The nanobody in this exercise covered a largely hydrophobic patch on an acyl carrier protein from an unclassified Fulvivirgaceae bacterium. The patch was formed by short helices and the loops between them, with acidic side chains around its rim. All the structures and outcomes described here came from computer prediction, and none was measured in an experiment.

The target sequence, possibly one domain of a larger protein: MEIKESIRNYIKTELVNNKDHQALSDSDQLIESGVIDSLGIMKLIGFLEDNMSVQIDDMELVPENFSSIDAITSLVEKKIA

The starting nanobody: QVQLQESGGGLVQPGGSLRLSCSASGSLFSGNAMGWYRQALGKQRELVANIDDGGRTDYIDSVKGRFTISRDNAKNMVYLQMNSLKPEDTAVYFCNALVLRRGRRIELGMYWGQGTQVTVSS

Modelled complex:
Amino acid sequence: MEIKESIRNYIKTELVNNKDHQALSDSDQLIESGVIDSLGIMKLIGFLEDNMSVQIDDMELVPENFSSIDAITSLVEKKIA
Amino acid sequence: QVQLQESGGGLVQPGGSLRLSCSASGSLFSGNAMGWYRQALGKQRELVANIDDGGRTDYIDSVKGRFTISRDNAKNMVYLQMNSLKPEDTAVYFCNALVLRRGRRIELGMYWGQGTQVTVSS
């Protein structure tokens, strides 16, 4: 499974907090919109570290890296390369 | 001013129990997810349990049914009740806060305590 597809699936199935089933696009602003909260980011970091064999440094935990599925994917791809 | 301070670690026999506590500054605690991580010798740090401001919890499979995370929002305290302890639970346990604030600018950061040693051995 490709990195972005895996991240997208995890976010859509495990982290969306409300019963709104609207389609989430890869560029949607996850933090500003409230789609993902503090617990969601903590769970996401755990998922990324376990499934992508990366470690997210505290310095990488900035809004720009977690703002969208696209941004999260780019962060992971950078760390794998 | 201590931002995060763990206590309650120690040496216990297999099958024993320990309760870890973490005091946090209000700025780290209020509205934010809190968690417990652990790091065994020679291994990467792993998330053990987390809890949001509203009390939603999550656990890794190996501790489900044995560990309970809870929080006291009035006291800015997080707890980890560890029952039926096993040698493989031996690790340094870290309290953690993930701060997310939405305002004119989004603030995002992760903060750690110093850790408390838990050793499960006969």

Residues are numbered sequentially along each chain, with no antibody numbering scheme. In the starting model, CDR1 and CDR2 lay against the target's Ser38, Leu39 and Met42, while CDR3 reached across Ile31, Ile41, Leu61 and Pro63. At the rim, the binder's Arg56 formed a salt bridge with the target's Asp37. Each candidate made one change to the best design so far and was compared with it.

The first candidate changed Gly109 to Gln in CDR3, where the glycine only grazed the target's Leu61. Predicted binding was about the same, and the change was not kept. Glutamine came no closer to Leu61, so its side chain apparently had little to offer. A backbone hydrogen bond from the binder's Leu98 to the target's Ser38 disappeared without evident cost.

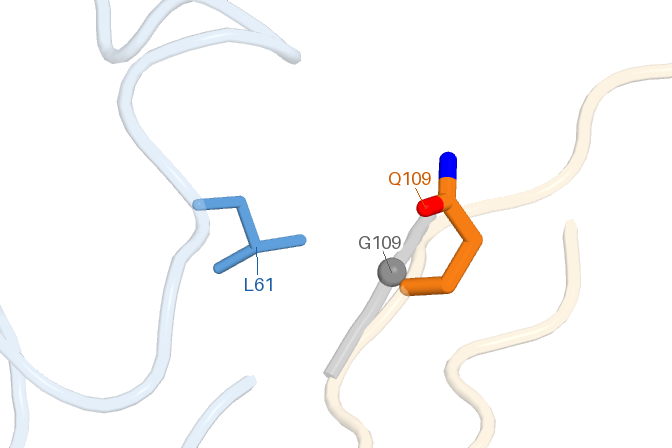
Gly109 to Gln beside Leu61, with the old side chain in gray, the new one in orange and target residues in blue. Here and below, any dashes link polar atoms that lie close in one sampled model; the text counts only contacts that most of the models share.

Next came Met110 to Arg, at a CDR3 position that packed against the target's Leu61. This candidate was a better predicted binder and became the best design so far. Arginine kept that packing and added a salt bridge to the target's Asp58 and a hydrogen bond to the backbone of its Ile56. A long aliphatic stem with a charged tip probably suited this boundary between hydrophobic and acidic surface. The binder's Arg56 lost its packing on Leu39.

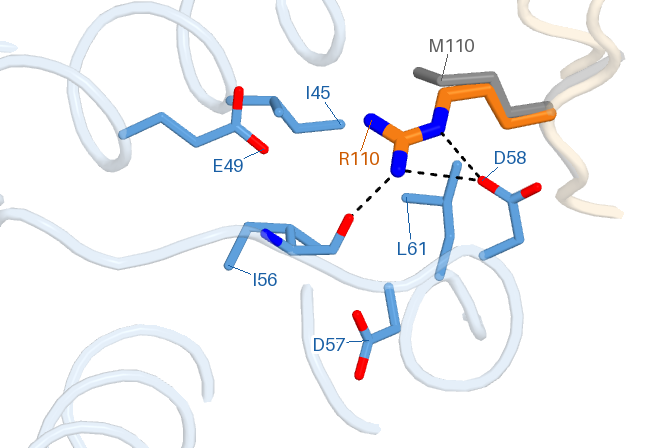
Met110 to Arg, shown with the target's Ile45, Glu49, Ile56, Asp57, Asp58 and Leu61.

Changing Arg110 to Phe replaced the side chain that had just linked the target's Ile56, Asp58 and Leu61. The result was a poorer predicted binder, so arginine stayed. The ring packed on Ile45 and Leu61 but could form neither polar bond. Although the binder's Arg45 picked up a hydrogen bond to the Ile56 backbone, this and the added packing seemingly could not replace the salt bridge.

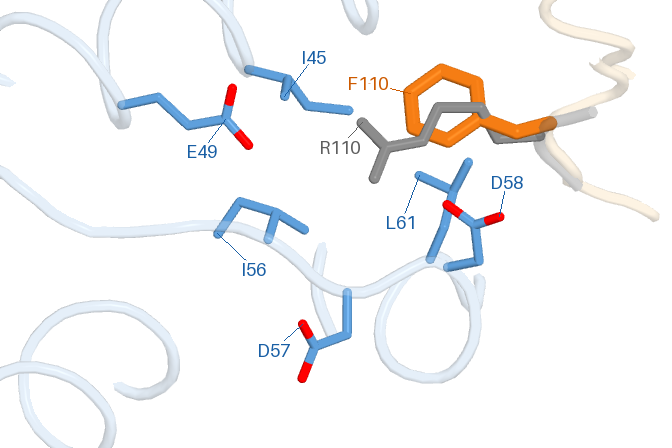
Arg110 to Phe among the target's Ile45, Glu49, Ile56, Asp57, Asp58 and Leu61.

In CDR1, Gly31 to Asp altered a residue with no consistent target contact. The prediction was essentially unchanged, and glycine was retained. The aspartate merely brushed the target's Ser38, probably too lightly to matter. Elsewhere, the binder's Arg45 bonded to the target's Ile56 backbone, and Leu98 lost its hydrogen bond to Ser38.

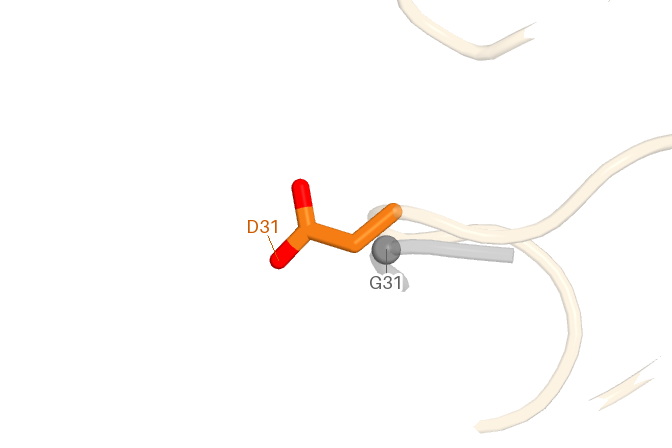
Gly31 to Asp, with no target residue near enough to be drawn.

The following candidate changed Leu98 to His. This CDR3 leucine packed on the target's Ser38, Ile41, Met42 and Leu61, and its backbone bonded to Ser38. Histidine made a far poorer predicted binder and was dropped. The backbone bond survived, but only Met42 remained as a packing partner. A flat, polar ring was probably a bad match for this hydrophobic surface.

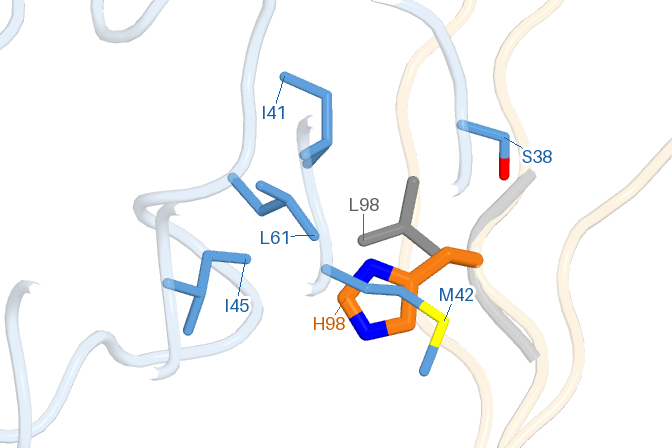
Leu98 to His against the target's Ser38, Ile41, Met42, Ile45 and Leu61.

Leu98 to Trp put a larger, mostly nonpolar side chain among the same target residues. It too was a much poorer predicted binder, and leucine remained. Tryptophan kept the backbone bond and packed on Ile41, Met42 and Ile45, but no longer on Ser38 or Leu61. The binder's Ala33 and Asn50 also came away from the target's Leu39, suggesting that the bulky ring disturbed the neighboring fit.

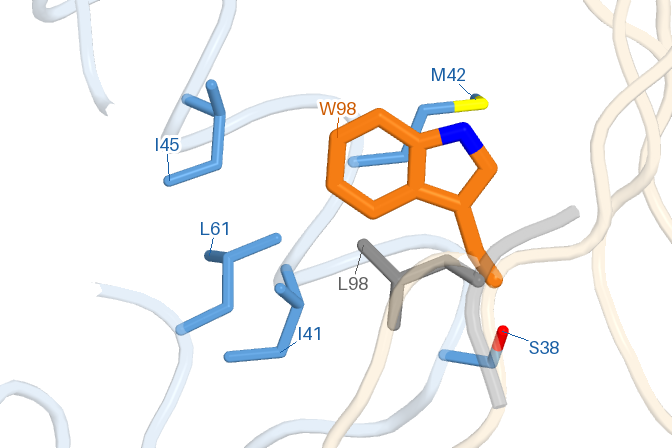
Leu98 to Trp, with the target's Ser38, Ile41, Met42, Ile45 and Leu61.

Farther along CDR3, Leu100 to Val shortened a side chain that rested on the target's Ile31, Asp37 and Ser38. The candidate was neither a better nor a poorer predicted binder, and it was not adopted. Valine packed only on Ser38, so the reach to Ile31 and Asp37 appeared dispensable.

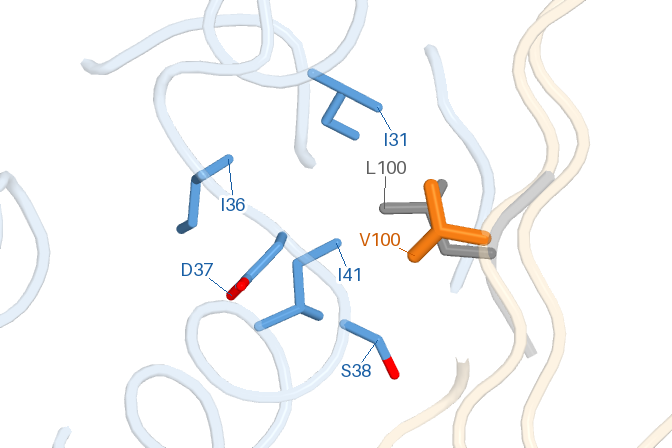
Leu100 to Val near the target's Ile31, Ile36, Asp37, Ser38 and Ile41.

Gly35 to Ile added a branched side chain at the end of CDR1, where the glycine made only slight contact with the target's Met42. This gave a far poorer predicted binder and was discarded. Isoleucine did pack on Met42, but the binder's Leu98 lost Leu61, and its Arg102 lost its hydrogen bonds to the backbone of the target's Ile31 and Ile36. The added bulk may have pushed CDR3 out of place.

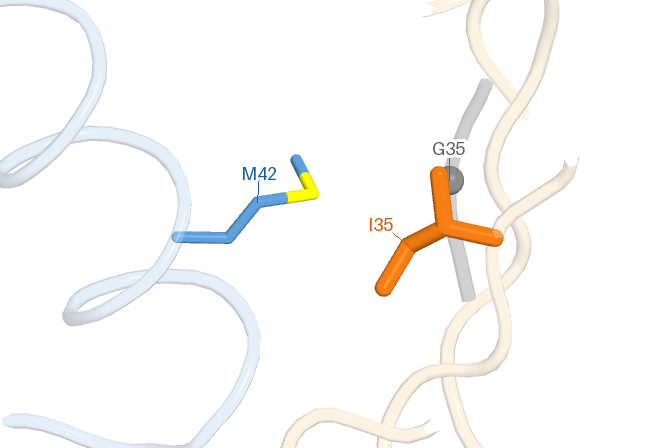
Gly35 to Ile next to the target's Met42.

In CDR2, the binder's own Asp58, which lightly touched the target's Lys43, was changed by Asp58 to Gln. Predicted binding stayed level, so aspartate was kept. Glutamine packed on Lys43, and the binder's Arg56 regained Leu39. These modest gains may have been offset by removing a negative charge near the lysine.

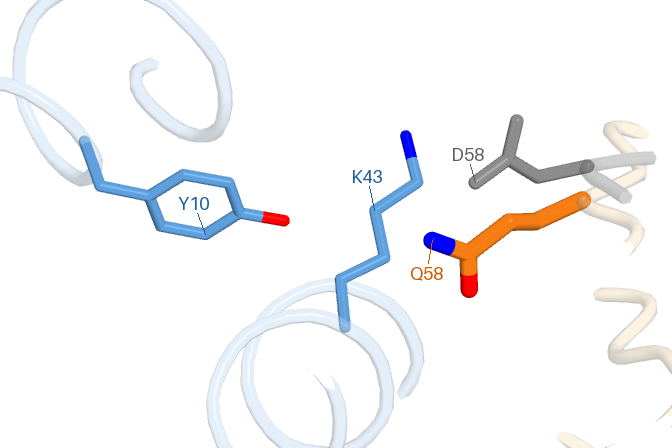
The binder's Asp58 to Gln, drawn with the target's Tyr10 and Lys43.

Leu100 to Pro returned to the leucine lying on the target's Ile31, Asp37 and Ser38. A much poorer predicted binder resulted, and it was set aside. The complex could not be modelled with confidence, leaving no new contacts to interpret. Since valine had been tolerated, proline's constraint on the loop backbone was a likelier cause than its small size.

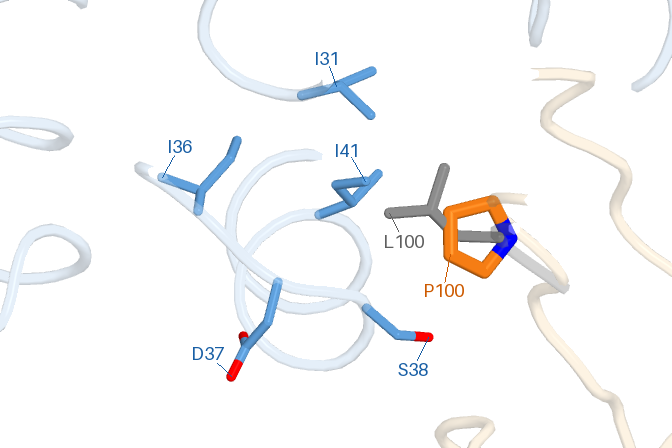
Leu100 to Pro, shown with the target's Ile31, Ile36, Asp37, Ser38 and Ile41.

Ile51 to Ala trimmed a CDR2 residue that scarcely reached the target's Leu39. This was a better predicted binder, and Ala51 joined Arg110 in the best design so far. Alanine's own contact was just as faint, but the binder's Arg56 packed on Leu39 again and its Arg45 bonded to the target's Ile56 backbone. Each contact had appeared before without benefit, so they did not readily explain the gain. A subtle resettling of CDR2 was one possibility.

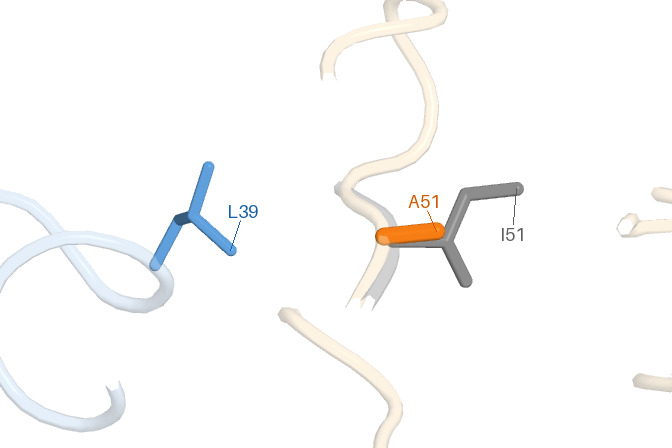
Ile51 to Ala near the target's Leu39.

On this background, Gly109 to Arg revisited the glycine at the fringe of the target's Leu61. It was an equivalent predicted binder and was not carried forward. Like glutamine, arginine only skimmed Leu61. It found no acidic partner, which suggested that a positive charge needed the placement of Arg110 to help.

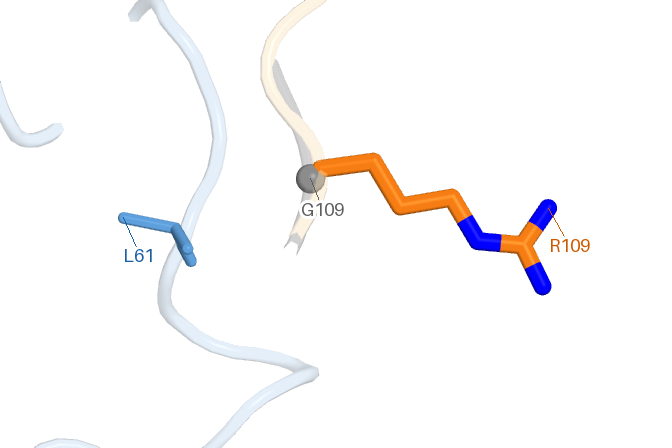
Gly109 to Arg beside the target's Leu61.

Leu100 to Phe enlarged the side chain facing the target's Ile31, Asp37 and Ser38. The candidate proved a far poorer predicted binder, and leucine stayed. Phenylalanine kept those partners and added Ile41, while the binder's Gln44 and Arg45 gained contacts with the target's Val54 and Gln55. However, the binder's Ala33 and Leu98 lost their backbone bonds to Ser38, and Ala33 left Leu39. The ring probably shifted the nanobody away from its central contacts.

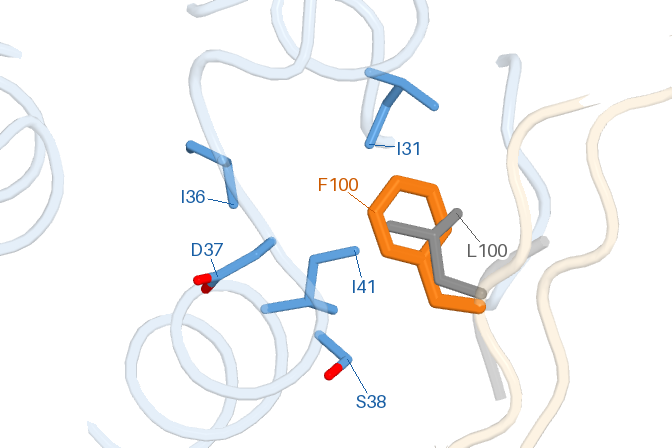
Leu100 to Phe among the target's Ile31, Ile36, Asp37, Ser38 and Ile41.

Gly31 to Asp was then tried with Ala51 present, the glycine still lacking any regular target contact. This time it made a better predicted binder and became the best design so far. The aspartate hydrogen-bonded to the side chain and backbone of the target's Ser38, despite the like charge of Asp37 nearby. The binder's Asn32 also bonded to Ser38 through its backbone, and its Arg45 and Asp58 formed salt bridges with the target's Glu49 and Lys43, respectively. These gains apparently outweighed losing the bond from Leu98 to Ser38 and the packing of Leu108 on the target's Val62. Ala51 may have enabled this arrangement, although variation between predictions could also have contributed.

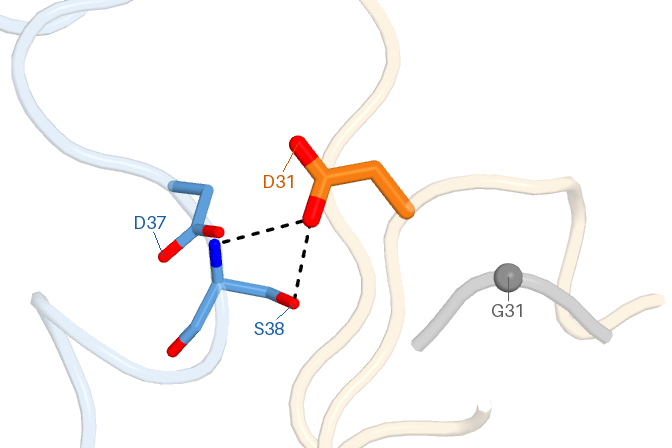
Gly31 to Asp with the target's Asp37 and Ser38.

Glu107 to Asp shortened a CDR3 residue that had no lasting contact with the target. The predicted binding held steady, and glutamate was left in place. Aspartate made no stable contact either, as might be expected of a similar side chain outside the interface.

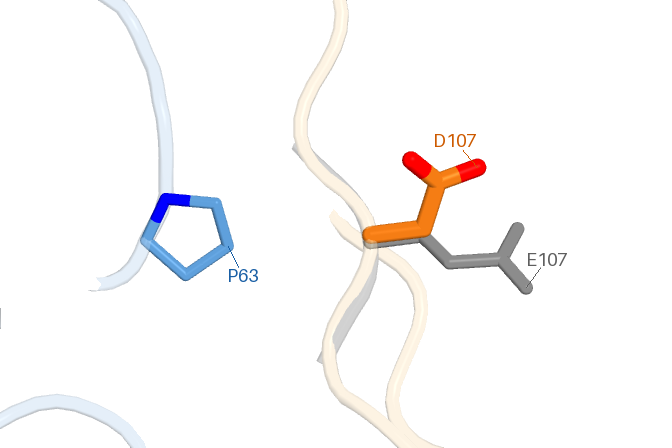
Glu107 to Asp, drawn with the target's Pro63.

Arg104 to Glu reversed the charge of another CDR3 residue that stood clear of the target. This was a comparable predicted binder and was not taken up. Glutamate also stayed clear, probably too far from the acidic rim for its charge to count.

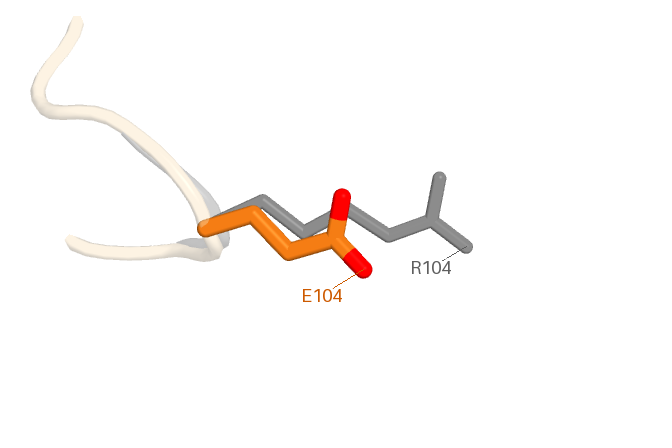
Arg104 to Glu, with no target residue within drawing range.

Leu98 to Ala removed most of the side chain that packed on the target's Ser38, Ile41, Met42 and Leu61. Alanine gave a far poorer predicted binder and was rejected. No reliable bound arrangement emerged. Together with histidine and tryptophan, this suggested that the site needed both the size and the hydrophobic character of leucine.

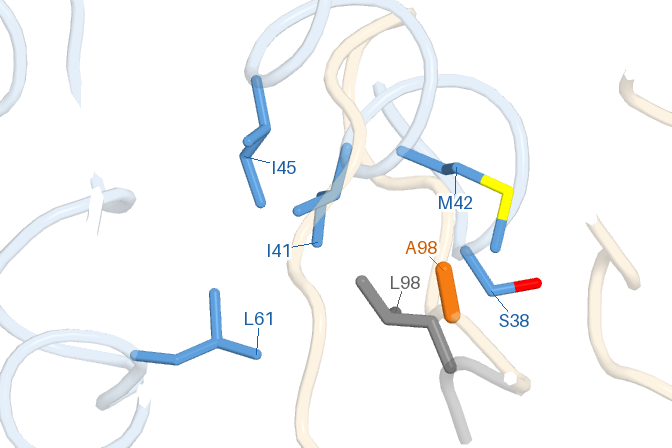
Leu98 to Ala, overlaid on the earlier design's pose with the target's Ser38, Ile41, Met42, Ile45 and Leu61.

The best design overall carried Met110 to Arg, Ile51 to Ala and Gly31 to Asp. It was a far better predicted binder than the starting nanobody, and its interface was modelled with confidence.

Its sequence: QVQLQESGGGLVQPGGSLRLSCSASGSLFSDNAMGWYRQALGKQRELVANADDGGRTDYIDSVKGRFTISRDNAKNMVYLQMNSLKPEDTAVYFCNALVLRRGRRIELGRYWGQGTQVTVSS

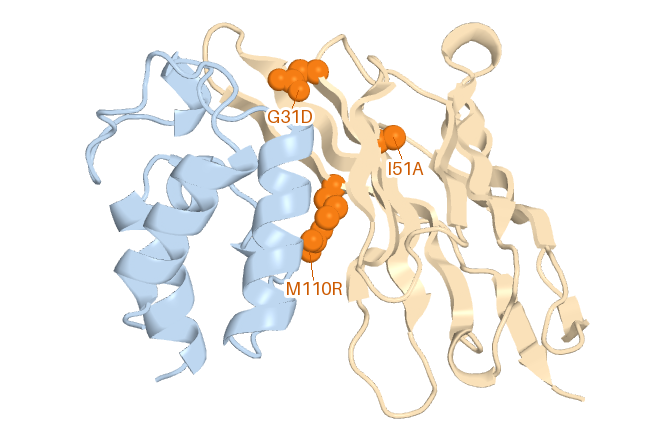
The whole final complex, with the target in pale blue, the binder in pale orange and the changed side chains as orange spheres.

Against this target, the predictions favored a closely fitted hydrophobic center. Binder position 98 needed leucine against the target's Ile41, Met42 and Leu61, while position 100 accepted leucine or valine beside Ser38. The binder's Ala33, Asn50, Ile106 and Leu108 completed the packing, though they were never varied. Around that center, the predictions favored polar groups with specific partners: Arg110 for the target's Asp58 and Ile56 backbone, and Asp31 for its Ser38, the latter only alongside the small Ala51. Salt bridges to the target's Asp37, Lys43 and Glu49 lined the rim.

The changes to avoid were aromatic rings at binder positions 98, 100 and 110, alanine at 98, proline at 100 and bulk at Gly35. Those tried at 104, 107 and 109 made little predicted difference. Extra packing by one side chain was a poor bargain when it displaced the nanobody's other contacts around the target's Ser38, Leu39 and Leu61.